# Nanobody designs against a carrier domain-containing protein from Eubacteriales

Target sequence: MELKDLIKVIERFIPDYRNSVTDETLLTDLGLSSLDMMILICEIEKIYKIDIDLTMLKNIKTVKDFYAAVIQ

Starting nanobody (both chains are numbered sequentially): QVQLVESGGGLVQAGGSLRLSCAASERNFDDLVMGWFRQAPGKEREFVAAIVGRKDFTDYADSVKGRFTISRDNNKNTISLQMNSLKPEDTAVYYCAAGSLRAGATREGYYDHWGQGTQVTVSS

Folding the sequences together gives this model.
Amino acid sequence: MELKDLIKVIERFIPDYRNSVTDETLLTDLGLSSLDMMILICEIEKIYKIDIDLTMLKNIKTVKDFYAAVIQ
Amino acid sequence: QVQLVESGGGLVQAGGSLRLSCAASERNFDDLVMGWFRQAPGKEREFVAAIVGRKDFTDYADSVKGRFTISRDNNKNTISLQMNSLKPEDTAVYYCAAGSLRAGATREGYYDHWGQGTQVTVSS
Repeated sequence: MELKDLIKVIERFIPDYRNSVTDETLLTDLGLSSLDMMILICEIEKIYKIDIDLTMLKNIKTVKDFYAAVIQ
Repeated sequence: QVQLVESGGGLVQAGGSLRLSCAASERNFDDLVMGWFRQAPGKEREFVAAIVGRKDFTDYADSVKGRFTISRDNNKNTISLQMNSLKPEDTAVYYCAAGSLRAGATREGYYDHWGQGTQVTVSS
């Protein structure tokens, strides 16, 4: 999974988001609740057939940080 | 297609407990968000709790946090809502719901499948 692929998944997940999503986008700017973030994680796991370690998601701020946690 | 059937409703005294169950026809809860909603007479249907597939992550409405617990049992193809410390304000028809993996799971419009509902009545 490339960073650009993750960005496309995020954009599909929140189609009403009015700005472009980039690697520098703050996750807090996406307006996702903790529940929505968990749903996004489960969708990524389904699409790419991976298991994301939730402990790696602690203290992430940007889409780039999120990508780094996902690929581990 | 998912078909949902709720059970476990009834009459209970304030301070009491009930356990609701929701049986689903589809066994793969890992790809779903499952939730409970409720509707009191004269009010709009409101979110109560959700559980997210693979991670069993749960979320609750503020009014029920600490009192209600959503859980699932994939062996029995069910989700449950344990309701403790019940109050008269919890009186409602409780609905089980299922939706796909997308944002907005606290909103009723994001759920694609609904049960018929089960009545919970809490007397003072």

All structures and binding outcomes here are computed predictions, with no affinity measurements behind them.

## Design 1: R to Y at position 102

Binder R102, in CDR3, only grazes target F13 and I39. With tyrosine there, predicted affinity is lower, so the starting nanobody remains the working design. Y102 makes the same marginal contacts and binder D31 gains a salt bridge to target K46, neither of which explains the drop.

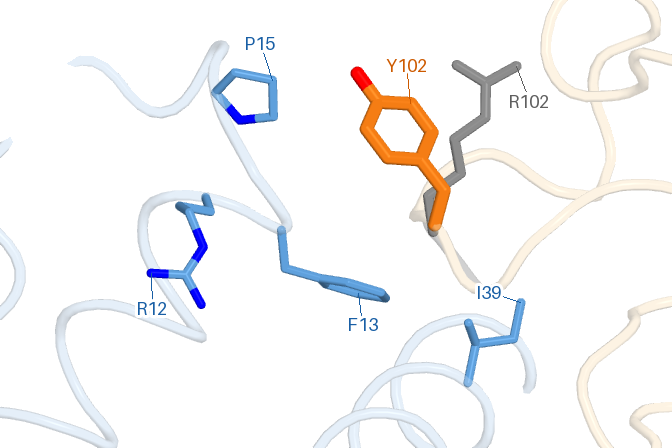
R to Y at position 102 near target F13 and I39, with the old side chain gray, the new one orange and target residues blue. In every panel, a dashed line is a polar contact in that particular model; the text goes by what most predictions agree on, which may be fewer bonds.

## Design 2: F to M at position 57

Binder F57, in CDR2, rests against helical target residues S34, L35 and M38. Predicted affinity falls, and the substitution is dropped. M57 cannot be placed reliably; a flexible chain may cover this patch less well than a flat ring.

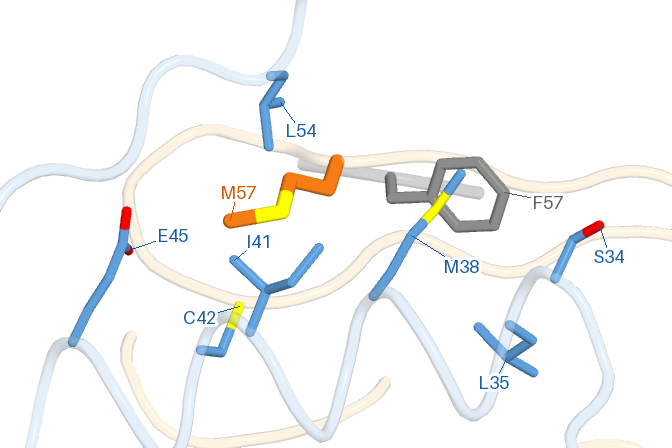
F to M at position 57, beside target S34, L35 and M38.

## Design 3: R to G at position 54, A to G at 103, A to Y at 105

Binder R54 forms a salt bridge with target E45, while the alanines at 103 and 105 touch target F13 and L35, respectively. Predicted affinity is about the same, and the working design stays.

Binder Y105 hydrogen-bonds to target S33 and lies against L35, D36 and I39, but the glycines make little contact and binder K55 loses its bridge to target D51. Gains and losses may cancel.

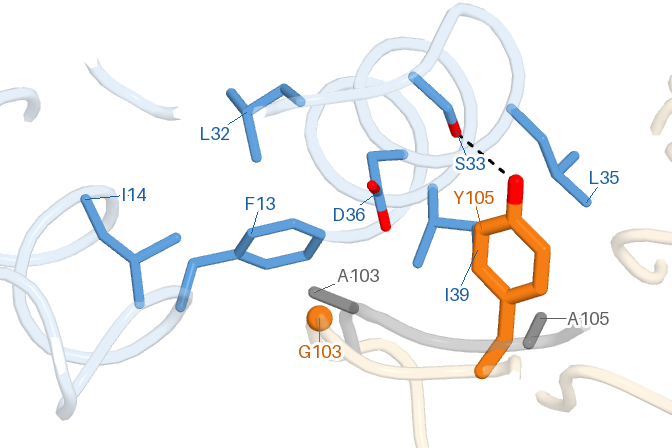
A to Y at position 105 and A to G at 103, with target F13, S33, L35 and D36.

## Design 4: D to L at position 31, R to N at 54, L to P at 101

Binder D31, in CDR1, touches target K46, and binder R54 pairs with target E45. Binder L101 spans target I39, C42, E43 and K46. The substitutions leave predicted affinity essentially unchanged and are not kept.

The new residues at 31 and 54 contribute little contact, and binder P101 retains only target E43. New backbone hydrogen bonds from binder A103 and A105 to target F13 and D36, respectively, may compensate.

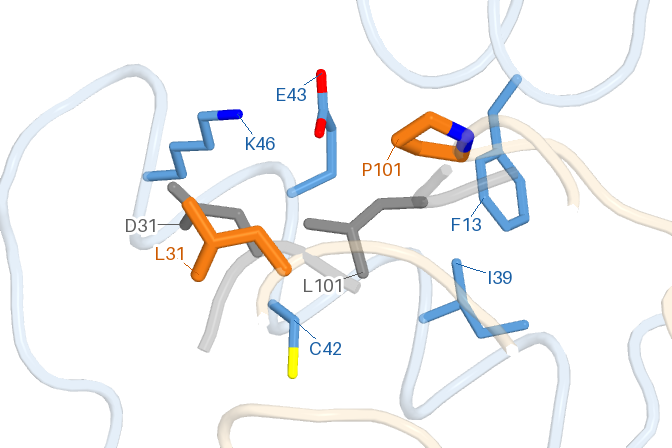
L to P at position 101 and D to L at 31, near target E43 and K46.

## Design 5: V to W at position 33, R to F at 54, K to V at 55, A to M at 103

Binder V33 touches target I39, and binder A103 touches target F13. Binder R54 and K55 both pair with target E45; the lysine also reaches target M38, C42, I52, L54 and acidic D51.

Predicted affinity is far lower, and the design is discarded. No dependable binding pose emerges. Crowding at position 33 or the lost salt bridges could be responsible.

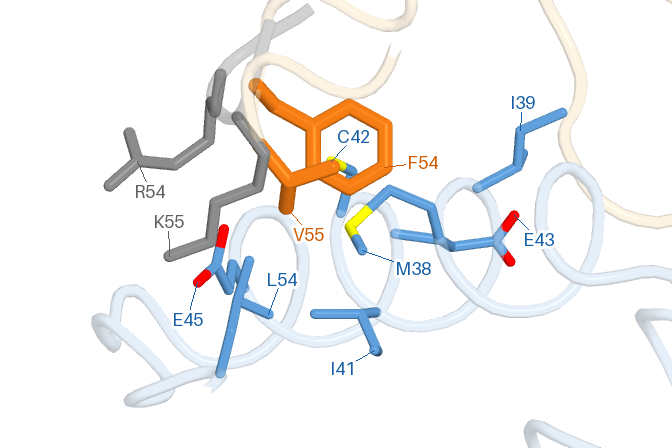
K to V at position 55 and R to F at 54, overlaid on the earlier pose near target C42 and E45.

## Design 6: K to F at position 55, L to F at 101, A to K at 103

Binder K55 lies along target M38, C42 and L54, bridging to E45 and D51 and hydrogen-bonding to the I52 backbone. Binder L101 covers target I39, C42, E43 and K46, and binder A103 meets target F13. Predicted affinity is higher, making this the working design.

Binder F55 gives up the polar bonds and settles against target I41, C42, E45 and L54, while binder F101 keeps the leucine's partners. Binder K103 reaches target F13, I14, L32 and D36 and hydrogen-bonds to the G31 backbone. Fuller coverage of nonpolar surface may help, though no substitution is tested alone.

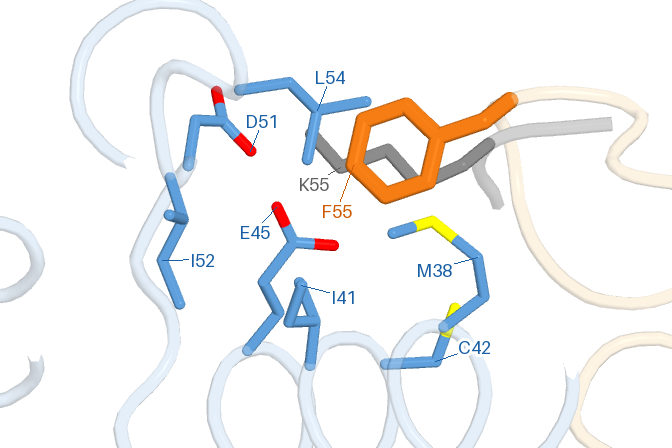
K to F at position 55, among target I41, C42, E45 and L54.

## Design 7: G to I at position 53, F to Y at 57, F to Y at 101, K to W at 103

Binder G53 skims target C42. The phenylalanines at 57 and 101 cover the target's S34/L35/M38 and I39/C42/E43/K46 patches, and binder K103 extends toward target F13 and D36. Predicted affinity rises, and all four substitutions carry forward.

Binder I53 makes no stable contact, and both tyrosines keep their predecessors' partners. Binder W103 sits against target F13 and P15 and hydrogen-bonds to D36, a plausible fit for a large ring with an NH donor. Binder R54 adds contact with target C42 and a salt bridge to D51, so the gain may be shared.

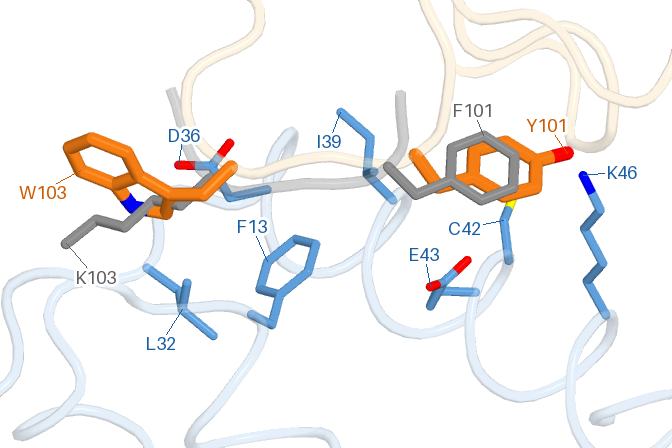
K to W at position 103 and F to Y at 101, with target F13, D36, I39 and E43.

## Design 8: V to I at position 33, D to Y at 59, Y to F at 101, R to Y at 102

Binder V33, Y101 and, faintly, R102 all meet target I39, while binder D59 touches target L35. Predicted affinity drops sharply, and the working design stands. The pose is too uncertain to read. Phenylalanine at 101 was accommodated in design 6, so suspicion falls more on the other substitutions.

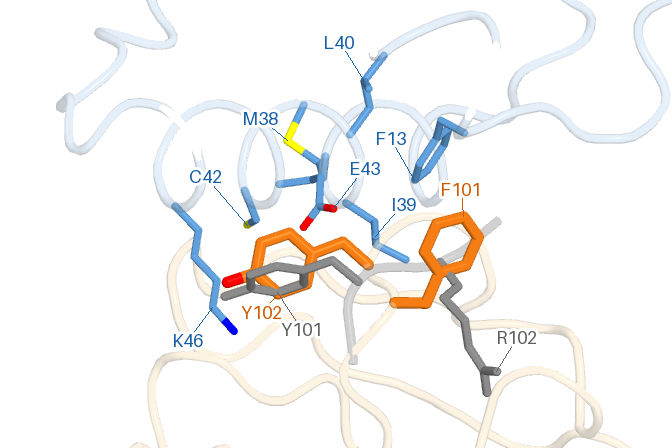
Y to F at position 101 and R to Y at 102, overlaid on the earlier pose near target F13, I39 and E43.

## Design 9: V to A at position 33, Y to F at 101, A to I at 105, Y to F at 110

Binder V33 and Y101 contact target I39, which binder Y110 only brushes; binder A105 touches target L35. The combination has much lower predicted affinity and is set aside. No reliable complex is modelled. Shrinking position 33 might leave a gap, or branching at 105 might strain CDR3.

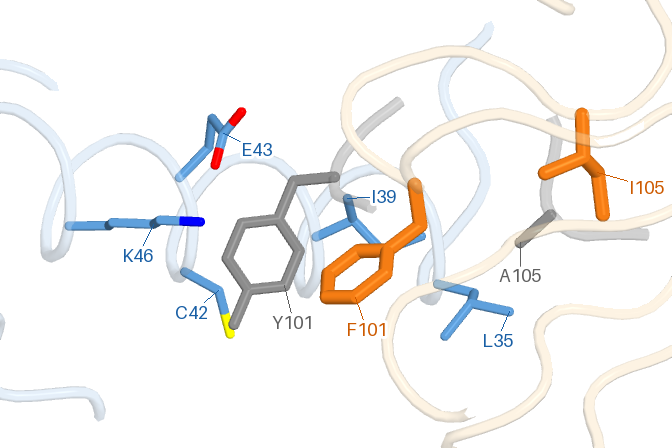
Y to F at position 101 and A to I at 105, near target L35, I39 and C42.

## Design 10: A to G at position 50, R to W at 54, Y to M at 57, T to F at 106

Binder A50 and T106 graze target L35. Binder R54 bridges to target E45 and D51, and binder Y57 covers target S34, L35 and M38. Predicted affinity is far lower, so nothing is retained. The binding mode is unresolved, but methionine at 57, unfavorable alone in design 2, probably contributes.

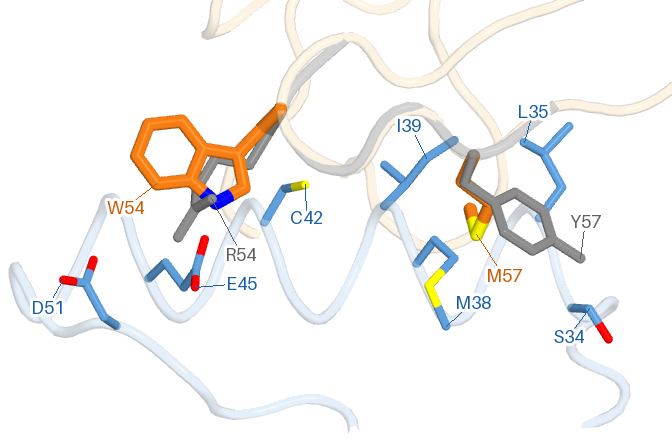
R to W at position 54 and Y to M at 57, overlaid on the earlier pose near target M38, E45 and D51.

## Design 11: V to A at position 52, R to Y at 102, A to V at 105, Y to P at 110

Binder V52 rests on target I39, which binder R102 and Y110 lightly brush; binder A105 meets target L35. A large fall in predicted affinity leaves the working design in place. No trustworthy pose results. Proline might distort CDR3, and tyrosine at 102 was already unfavorable alone.

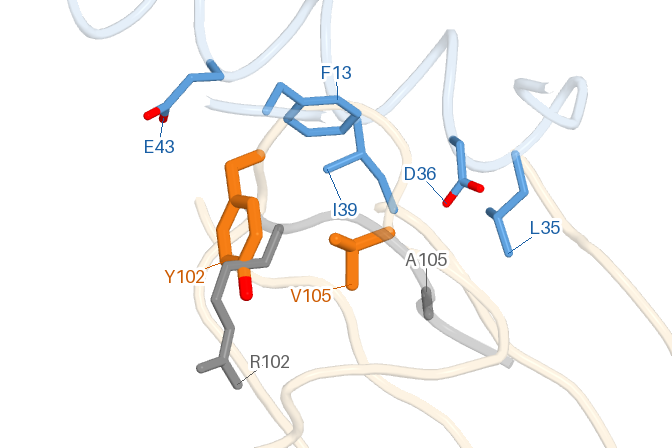
A to V at position 105 and R to Y at 102, overlaid on the earlier pose near target F13, L35 and I39.

## Design 12: S to G at position 100

Binder S100, in CDR3, has no lasting contact with the target. Predicted affinity is higher with glycine, and this becomes the working design. G100 makes no steady contact either, so any benefit is presumably indirect, perhaps through backbone freedom that helps seat neighboring Y101.

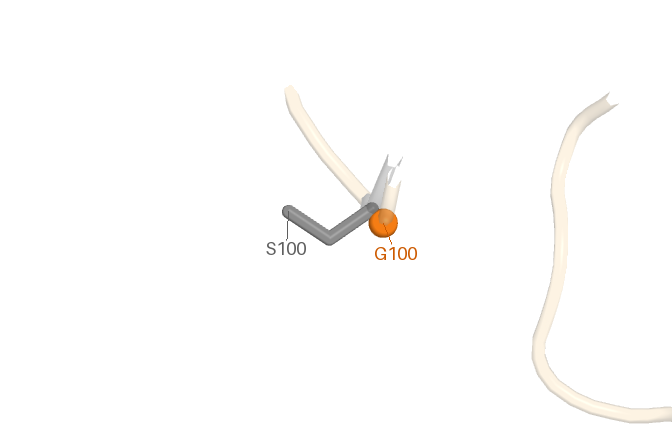
S to G at position 100, with no target residue close enough to draw.

## Design 13: F to L at position 55, Y to W at 101, R to Y at 102, Y to Q at 110

Binder F55 and Y101 cover the target helix from M38 to K46, while binder R102 and Y110 skim target I39. Predicted affinity is much lower, and the design is dropped. Its placement is uncertain; tryptophan may be too bulky at 101, but tyrosine at 102 is again a suspect.

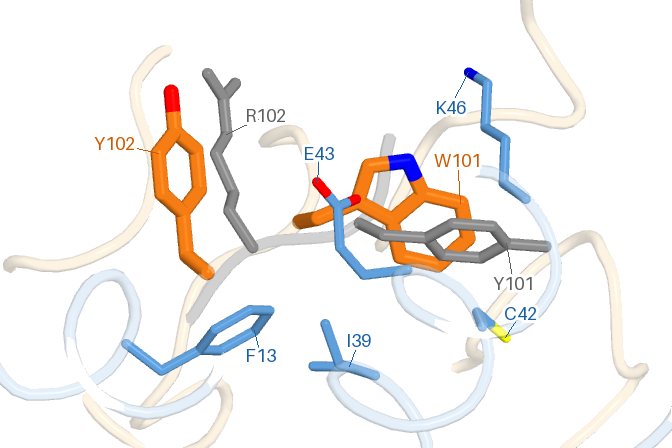
Y to W at position 101 and R to Y at 102, near target F13, I39 and C42.

## Design 14: F to K at position 55, D to G at 56, Y to L at 101, W to P at 103

Binder F55 contacts target M38, I41, C42, E45 and L54, while binder D56 has no steady partner. Binder Y101 spans target I39 to K46, and binder W103 meets target F13, P15 and D36. Predicted affinity hardly moves, and the working design is kept.

Binder K55 takes over from R54 in bridging to target E45 and D51. Binder L101 keeps the tyrosine's partners, binder P103 still touches target F13 and D36, and position 56 stays clear. Aromatic rings therefore seem replaceable here, at least in this combination.

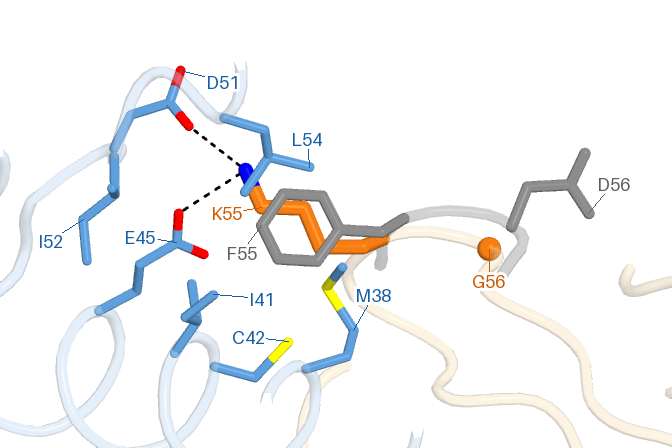
F to K at position 55 and D to G at 56, near target C42, E45 and D51.

## Design 15: G to A at position 104

The backbone of binder G104 hydrogen-bonds to target D36. Alanine brings far lower predicted affinity and is not kept. The bond survives and binder A105 adds another, but binder V52 loses target I39, and binder Y101 loses target I39 and C42. Even a methyl group appears to shift the loops off the helix.

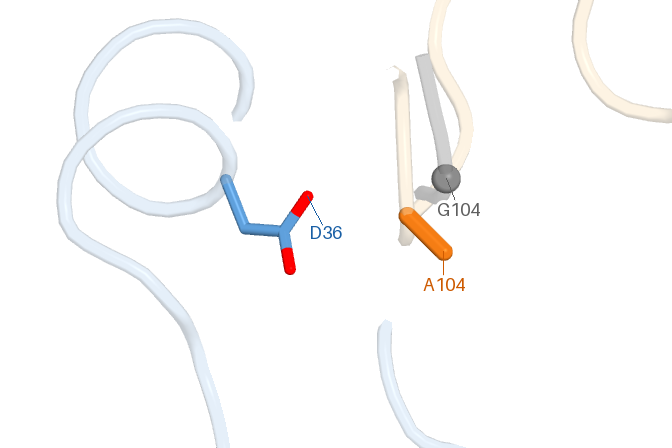
G to A at position 104, beside target D36.

## Design 16: G to P at position 104

Proline replaces the same binder glycine that bonds to target D36. Predicted affinity falls steeply, so glycine stays. P104 lacks a backbone NH and only grazes target D36. Binder A105 picks up that bond, but binder V52 and Y101 lose the same contacts as with alanine, suggesting that the loop needs glycine's small size or flexibility.

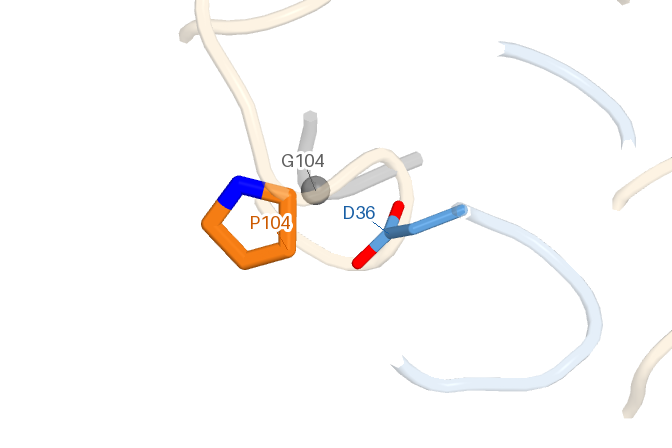
G to P at position 104, beside target D36.

## Design 17: R to Q at position 54, F to N at 55, Y to L at 57, D to S at 59

Binder R54 pairs with target E45 and D51, binder F55 and Y57 both lie against target M38, and binder D59 touches target L35. Predicted affinity is far lower, and the working design holds. No convincing pose is found. Losing a positive charge and both rings probably leaves CDR2 with too little grip.

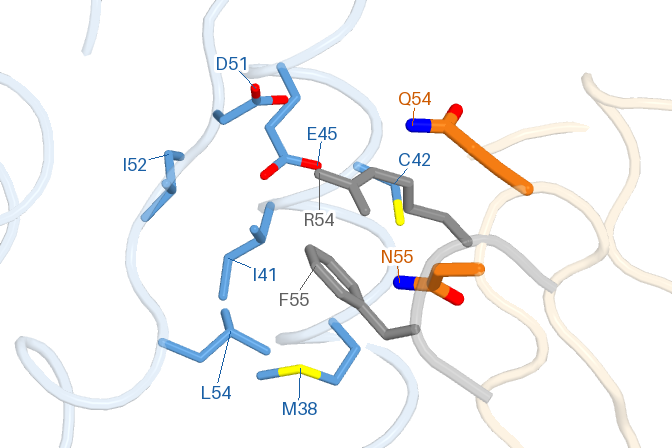
F to N at position 55 and R to Q at 54, near target C42, E45 and D51.

## The final design and what the target favors

Design 12 is the best overall, with a confidently modelled interface and far higher predicted affinity than the start. It carries binder I53, F55, Y57, G100, Y101 and W103.

Final sequence: QVQLVESGGGLVQAGGSLRLSCAASERNFDDLVMGWFRQAPGKEREFVAAIVIRFDYTDYADSVKGRFTISRDNNKNTISLQMNSLKPEDTAVYYCAAGGYRWGATREGYYDHWGQGTQVTVSS

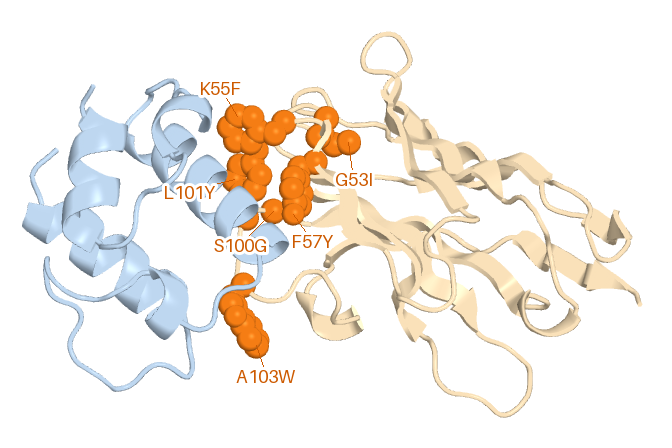
The final complex, with the target pale blue, the binder pale orange and side chains that differ from the start as orange spheres.

The predictions favor nonpolar coverage of the target helix from S34 to K46. Binder position 57 prefers an aromatic ring against target L35 and M38. Position 101 suits leucine, phenylalanine or tyrosine over target I39 and C42, supported by valines at 33 and 52.

Position 55 can supply either phenylalanine for packing or lysine for charge pairing, and the favored designs keep a positive residue at 54 or 55 facing target E45 and D51. Tryptophan at binder 103 suits target F13, P15 and D36, though smaller residues can serve. Glycine is favored at both 100 and 104.

The clearest things to avoid are alanine or proline at binder 104, methionine at 57 and tyrosine at 102, each predicted to weaken binding on its own. Replacing binder V33 also looks risky, although that evidence comes only from combined substitutions.